# Supplementary Note: Mutational Analysis of a Nanobody Against an ATP-Binding Protein

Target, an ATP-binding protein (the sequence may be one domain of it): MSEKLVIRKEATLEELDSILDAVEDFGEREDWPPAVLFKAKLAIEEMGINVAKHGRVDKAPHIEITVTSDPDALTIGIEDDGRPFDPLHDAPPPDLTSPIEDRPIGGLGIHFVREMMDEMTYRHEDGKNCLALTLNRVE

Starting design, a nanobody numbered sequentially along its chain: EVQLVESGGGLVQTGGSLRLSCTASGSISRFYLMGWYRQVPGTQYELVAGISSDGLTVYEDSVKGRFTISRDNAKNTLYLQMNSLKPEDTGMYYCAGLERSVLEESWGQGTQVTVSS

Co-folded model of the target and the binder:
């Protein structure tokens, strides 16, 4: 059976904590394995932080998280109305010539997400960043 | 603030082994993600291996089966066991850690690994 969770919030750290709580509750109701729940929360947290930091246009960004739970796969959609930002190609590599506190965000976290997800795609459509992540539950 | 310090690098022949260690000035239990990056001169950094606080691990394809990442919270240390080393594994290896809801990662200064043919 396919189940869906849709969350719409402002992209702030406080709202992100609320989103992660809702995803945990949803994953528990859906009997996700602990590894799947960890990966889903990691992806949502890291991408949500990127939206909060890079989504500065002329207004506060909004974020929509869609989690679709199927018996054999999990799909996570992350949409925001901030500035265009492709986490697959726009995240710079670490720069060790800069002070440690000035290093680019999303290095380790984005790399973990890219390695842990079975699919990860990005498009910019209708003024929105649209990120789609797929996590297979049984392989 | 937490400082990470790598050790265990060196010169080794092809087929050899090294174990890298990374110690923290504070508790590594604060990092929900930790990992090892490497940089071959003239290339970009790549994640070699990562480990979560829950013990989930990820490996870059070229090192899978040869390298093992582990963490020991009691010893406050992250390890990378590197076996069957190849010349292409030569590079500067960096320890990194990420705390939850923090924008920036903690990085070490690196330790050189050189694999001779």

Every structure and every binding outcome described here was computed by a model; none was measured.

## 1. S52W

The first design carried S52W, in CDR2 of the binder, and was predicted to be harmless, with affinity about level with the starting design. S52 was a small polar residue resting against target F38. The much larger, aromatic W52 kept that contact and reached K41 and L42 as well. The binder also settled differently on the target: Y32 gained contacts with E45 and I49 but left L42, L33 moved off L108, and Y37 lost its hydrogen bond to the backbone of L108. The gains near W52 may have been offset by these losses. The working design kept S52.

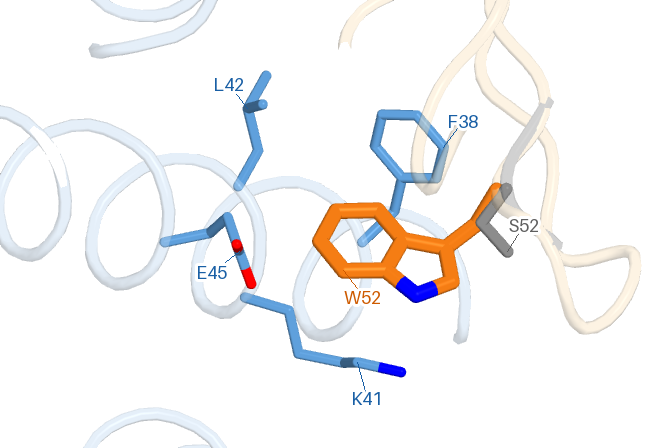
S52W close-up, with the old side chain in gray, the new one in orange and target residues F38, K41, L42 and E45 in blue. Only one of the repeated predictions is pictured each time, with dashes for its possible hydrogen bonds; the discussion ignores those that don't recur across predictions.

## 2. R30S

This design carried R30S, in CDR1, and was more likely to bind than the starting design, by the model. The mutation replaced a long, positively charged side chain with a short polar one, yet neither R30 nor S30 made a steady contact with the target. The changes appeared elsewhere. Binder residue E1 came to rest on I100, Y32 exchanged its contact with L42 for one with E46, and Y37 now hydrogen-bonded to H111 instead of the backbone of L108. None of this clearly explains the gain. S30 was carried forward into the working design.

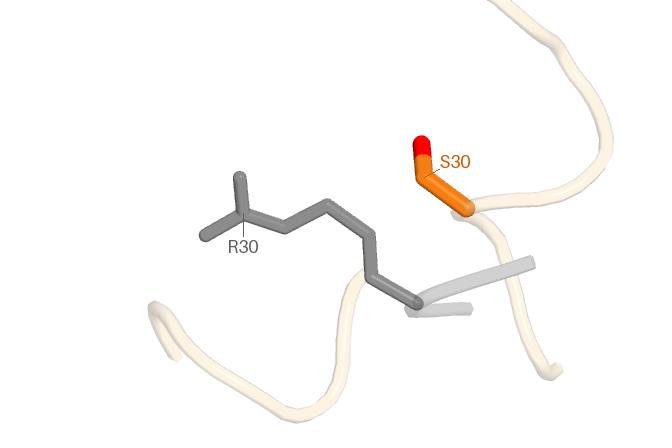
R30S close-up, with no target residue near enough to be drawn.

## 3. S52T and V58I

Two CDR2 mutations, S52T and V58I, were made together, and the calculation disfavored the pair relative to the working design. T52 kept the contact with F38 and added one with F112. I58, one carbon larger than valine, stayed against F112 and E115 but lost M116. Around them, L56 drew away from F112, and both E1 and E104 lost I100. The extra bulk may have disturbed a close fit in CDR2, but the design cannot show which mutation was responsible. S52 and V58 were retained.

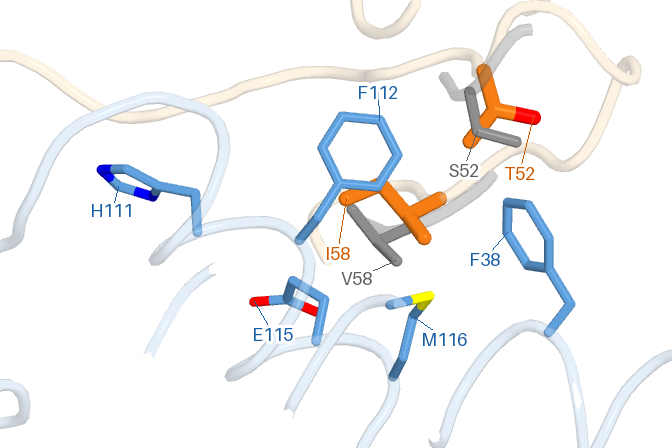
S52T and V58I close-up, with target residues F38, H111, F112, E115 and M116.

## 4. L98I and L103F

In CDR3, L98I was combined with L103F, and predicted affinity was essentially unchanged. L98 had only grazed E46, L108 and G109, whereas I98 sat firmly against L108. At position 103, leucine had lain along K53, and the aromatic replacement turned to L13 and I49. Against these new contacts, L33 lost L108 and E104 lost I100. All four side chains involved in the swaps are hydrophobic, which may be why the exchange cost little. Neither mutation was adopted.

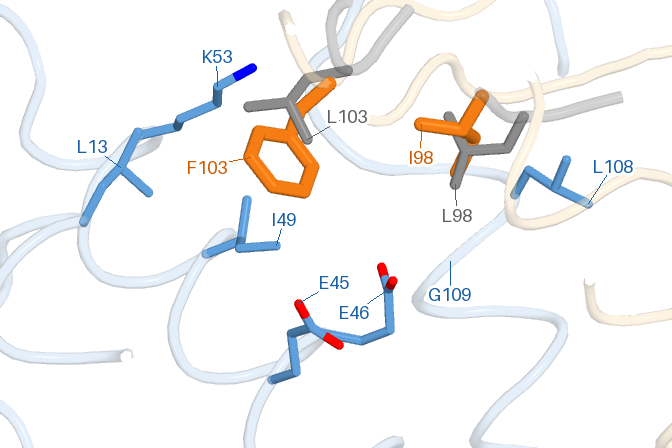
L98I and L103F close-up, with target residues L13, E45, E46, I49, K53, L108 and G109.

## 5. G50D and D54I

This design paired G50D with D54I, both in CDR2, and the pair was predicted to impair binding. G50 had just brushed F112; D50 pressed against both L108 and F112. At position 54 the contact with F38 survived the change from an acid to a hydrophobic side chain. Elsewhere, E1 lost I100, Y32 lost E46, and Y37 lost its hydrogen bond to H111. Placing a negative charge against hydrophobic L108 and F112 is a plausible cost, though D54I cannot be cleared of blame. The working design kept G50 and D54.

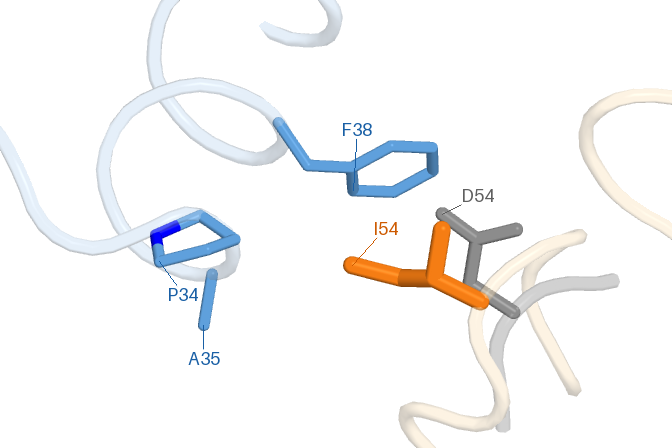
D54I close-up, with target residues P34, A35 and F38.

## 6. L98F and E105D

Two CDR3 mutations, L98F and E105D, were tested together, and predicted affinity was much lower. F98 made fuller contact than leucine had, touching L108, G109 and F112. E105 had used its side chain to hydrogen-bond to the backbone of G107 and L108. The shorter D105 bonded to the backbone of G109 instead and lay close to E46, which is also negatively charged. The whole binder shifted as well, and L33 lost L108. Loss of the original hydrogen bonds, together with the nearby like charge, probably contributed, but F98 may have done so too. L98 and E105 stayed in place.

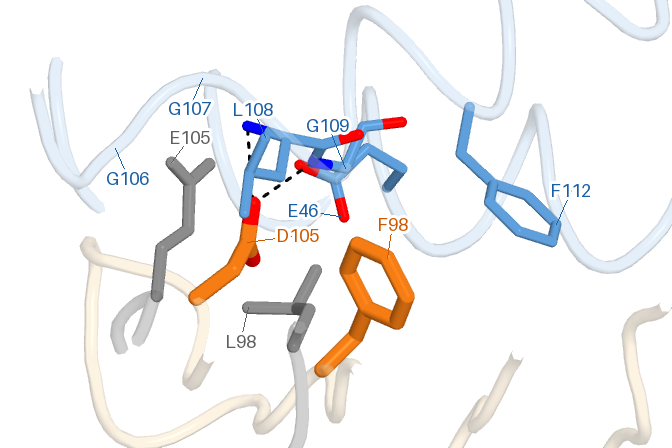
L98F and E105D close-up, with target residues E46, G106, G107, L108, G109 and F112.

## 7. Y32K and E104P

Y32K in CDR1 was joined by E104P in CDR3, and the calculation favored this design over the working one. Y32 had hydrogen-bonded to E46 and lain against it. K32 instead formed salt bridges with both E45 and E46, a natural match between a positive side chain and an acidic patch. E104 had touched I100, and P104 extended that contact to R103 and I105. S101 also gained a hydrogen bond to E46 and V102 a contact with L13, while R100 gave up its salt bridge with E45. The new charge pairing is a likely source of the gain, but the two mutations were not separated. Both K32 and P104 entered the working design.

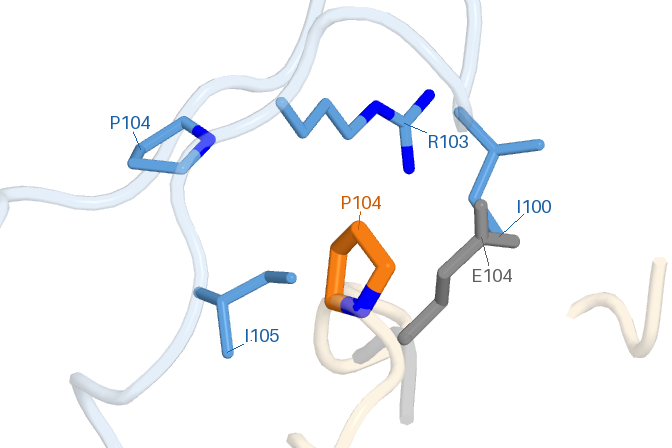
E104P close-up, with target residues I100, R103, P104 and I105.

## 8. K32N

Here K32N was the only mutation, and the design was less likely to bind than its parent, by the model. N32 is polar but uncharged. It kept a hydrogen bond to E46 but gave up the salt bridges with E45 and E46. L33 gained L42 and L98 gained L108, while P104 lost I105. The result suggests that a positive charge suits this acidic part of the target better than a neutral polar group. K32 was kept.

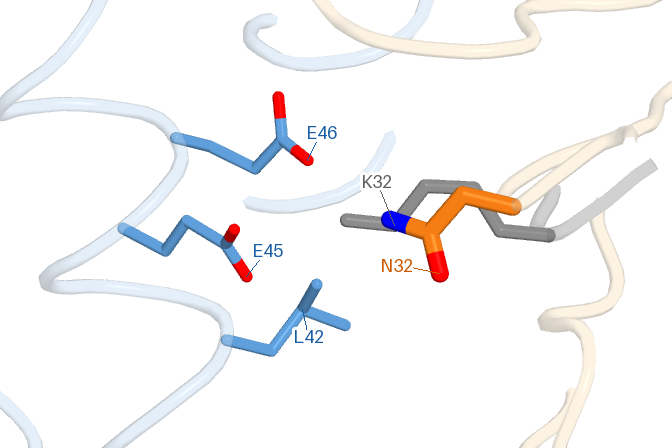
K32N close-up, with target residues L42, E45 and E46.

## 9. Y59F

Y59F, in CDR2, removed a single hydroxyl group, and the mutation was predicted to be harmless, making no real difference. Both tyrosine and phenylalanine only skimmed E115. L33 gained a contact with L42, and Y37 gained a hydrogen bond to the backbone of L108, without a visible benefit to the prediction. With so little contact at position 59, the hydroxyl probably matters little to the interface. Y59 remained.

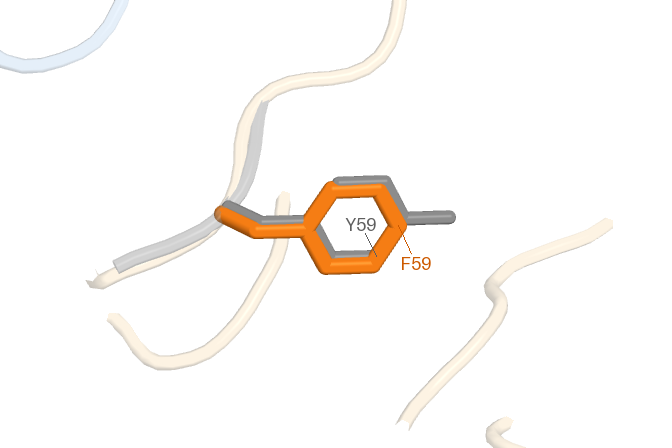
Y59F close-up, with no target residue near enough to be drawn.

## 10. L56F and E105L

L56F in CDR2 and E105L in CDR3 were introduced together, and the calculation strongly disfavored the result. L56 had been in contact with F38, K39, F112 and M116; the bulkier F56 held only K39 and M116. L105 still touched L108, but it could not make the hydrogen bonds that E105 had made to the backbone of G107 and L108. Losing those bonds is a likely part of the penalty, with an unknown share due to F56. L56 and E105 were retained.

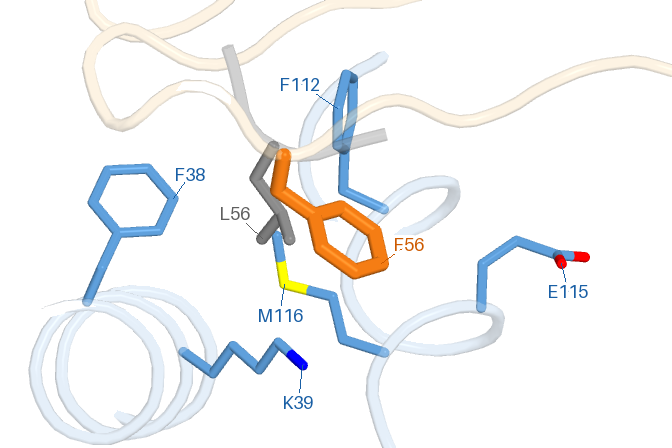
L56F close-up, with target residues F38, K39, F112, E115 and M116.

## 11. G97Q

G97Q, in CDR3, was made alone and was predicted to be strongly harmful. The direct contacts give little reason, since both G97 and Q97 made only slight contact with L108. The larger differences lay nearby: K32 lost its salt bridge with E46, L33 lost L108, and Y37 lost its hydrogen bond to H111, although R100 regained a salt bridge with E45. Replacing glycine, which has no side chain, with a long polar residue may have disturbed the surrounding loop. G97 stayed.

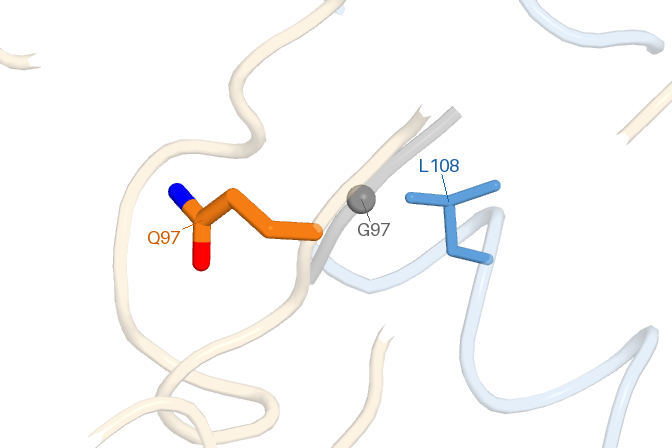
G97Q close-up, with target residue L108.

## 12. L33Y and M34D

In CDR1, neighboring mutations L33Y and M34D were combined, and predicted affinity was far lower. L33 had rested on L108 and F112. Y33 kept both, added G109, and both touched and hydrogen-bonded to E46. M34 had only a faint contact with L108, and D34 had no steady contact at all. Y37 lost its hydrogen bond to H111, and L56 lost F112 and M116. More contacts at position 33 clearly did not rescue the design. Putting a charge in place of hydrophobic M34 may have been costly, but the mutations cannot be told apart. L33 and M34 were kept.

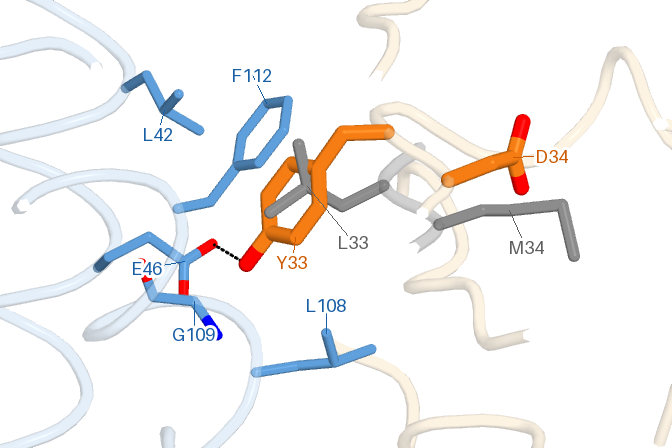
L33Y and M34D close-up, with target residues L42, E46, L108, G109 and F112.

## 13. A96M

A96M, near the start of CDR3, was predicted to impair binding. A96 had lightly touched L108, whereas the longer M96 lay against F112. Its arrival coincided with a rearrangement: L33 and L47 both lost L108, L56 lost F112, and L33 turned toward F38 and L42. The larger side chain may have displaced neighbors that were already well placed. The working design kept A96.

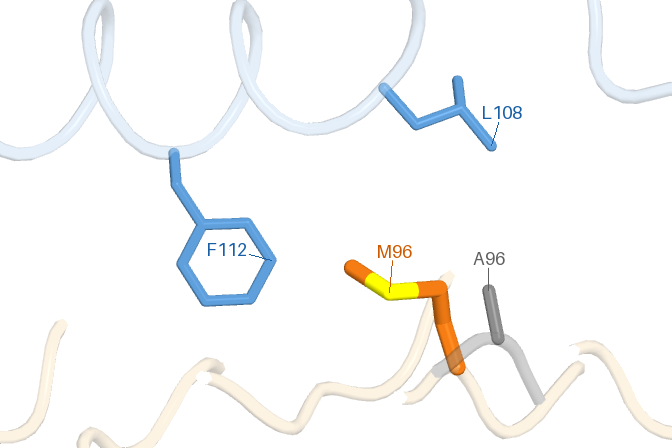
A96M close-up, with target residues L108 and F112.

## 14. K32E and E105M

This design combined K32E in CDR1 with E105M in CDR3, and it was much less likely to bind, by the model. K32 had paired with E45 and E46; E32 reversed the charge and sat close to E45. M105 still touched G107 and L108 but lost the hydrogen bonds to their backbone. Repulsion between like charges and the missing hydrogen bonds both offer plausible explanations, and their shares cannot be divided. K32 and E105 were retained.

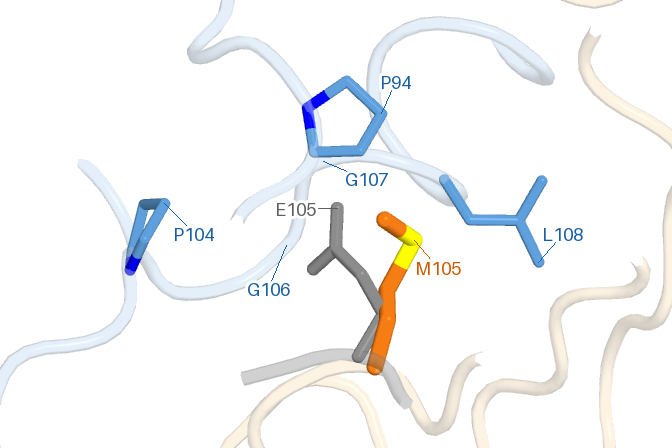
E105M close-up, with target residues P94, P104, G106, G107 and L108.

## 15. L33A

L33A was a single mutation in CDR1, and predicted affinity fell sharply. L33 had touched L108 and F112, but the much smaller A33 reached only F112. L47 also lost L108 and H111, and D54 lost F38, while K32 gained L42 and A96 gained L108. The loss of hydrophobic bulk at the center of these contacts probably explains much of the drop. L33 was kept.

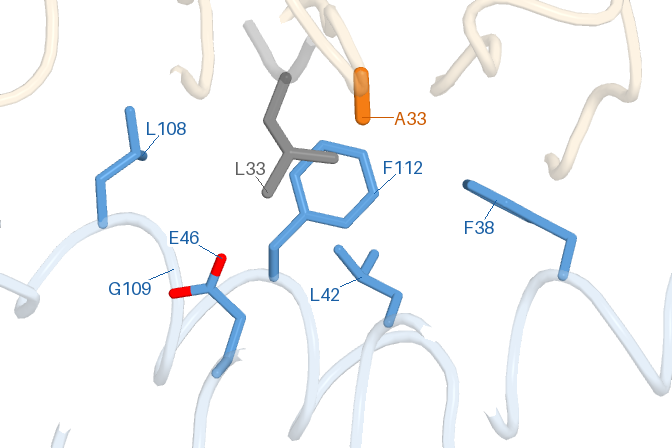
L33A close-up, with target residues F38, L42, E46, L108, G109 and F112.

## Final design and lessons

The strongest prediction belonged to the design from the seventh trial, which carried R30S, Y32K and E104P. It was computed to bind far better than the starting design, with moderate confidence in its interface.

Final design: EVQLVESGGGLVQTGGSLRLSCTASGSISSFKLMGWYRQVPGTQYELVAGISSDGLTVYEDSVKGRFTISRDNAKNTLYLQMNSLKPEDTGMYYCAGLERSVLPESWGQGTQVTVSS

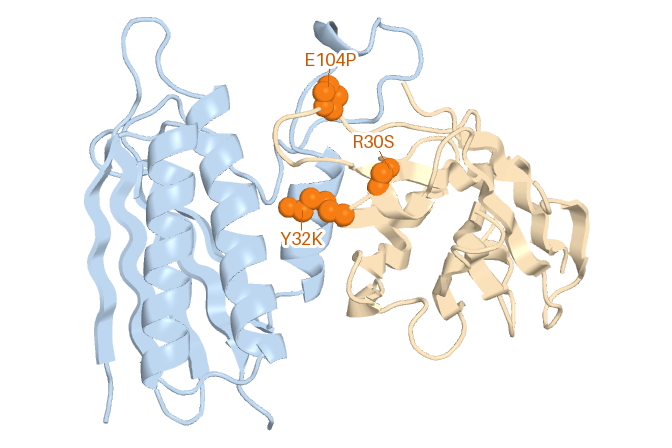
The whole final complex, with the target in pale blue, the binder in pale orange and the side chains that differ from the start as orange spheres.

The predictions favor a binder that meets this target's acidic patch, E45 and E46, with a positive side chain at position 32. Lysine outperformed asparagine there in a direct comparison, and glutamate appeared only in a much weaker double mutant.

Next to that patch, the predictions favor a hydrophobic side chain of leucine's size at position 33, facing L108 and F112. Alanine alone was costly; tyrosine also did badly, but only alongside M34D. In CDR2, L56 and V58 cover F38, F112 and M116, and the larger replacements tried there fared worse, always in company with another mutation.

At position 105, the predictions favor glutamate, whose side chain hydrogen-bonds to the backbone of G107 and L108. Aspartate, leucine and methionine all came with large losses, though each had a partner mutation. Positions 96 and 97 appear to need small residues, since methionine and glutamine there were harmful on their own.

Some positions looked more tolerant: S52W, Y59F and the L98I and L103F pair changed little. Serine at position 30 helped without touching the target, for reasons the contacts do not reveal, and proline at 104 was favored only together with K32. What the predictions advise against is negative charge near E45 and E46, lost bulk at position 33, and added bulk at positions 96 and 97.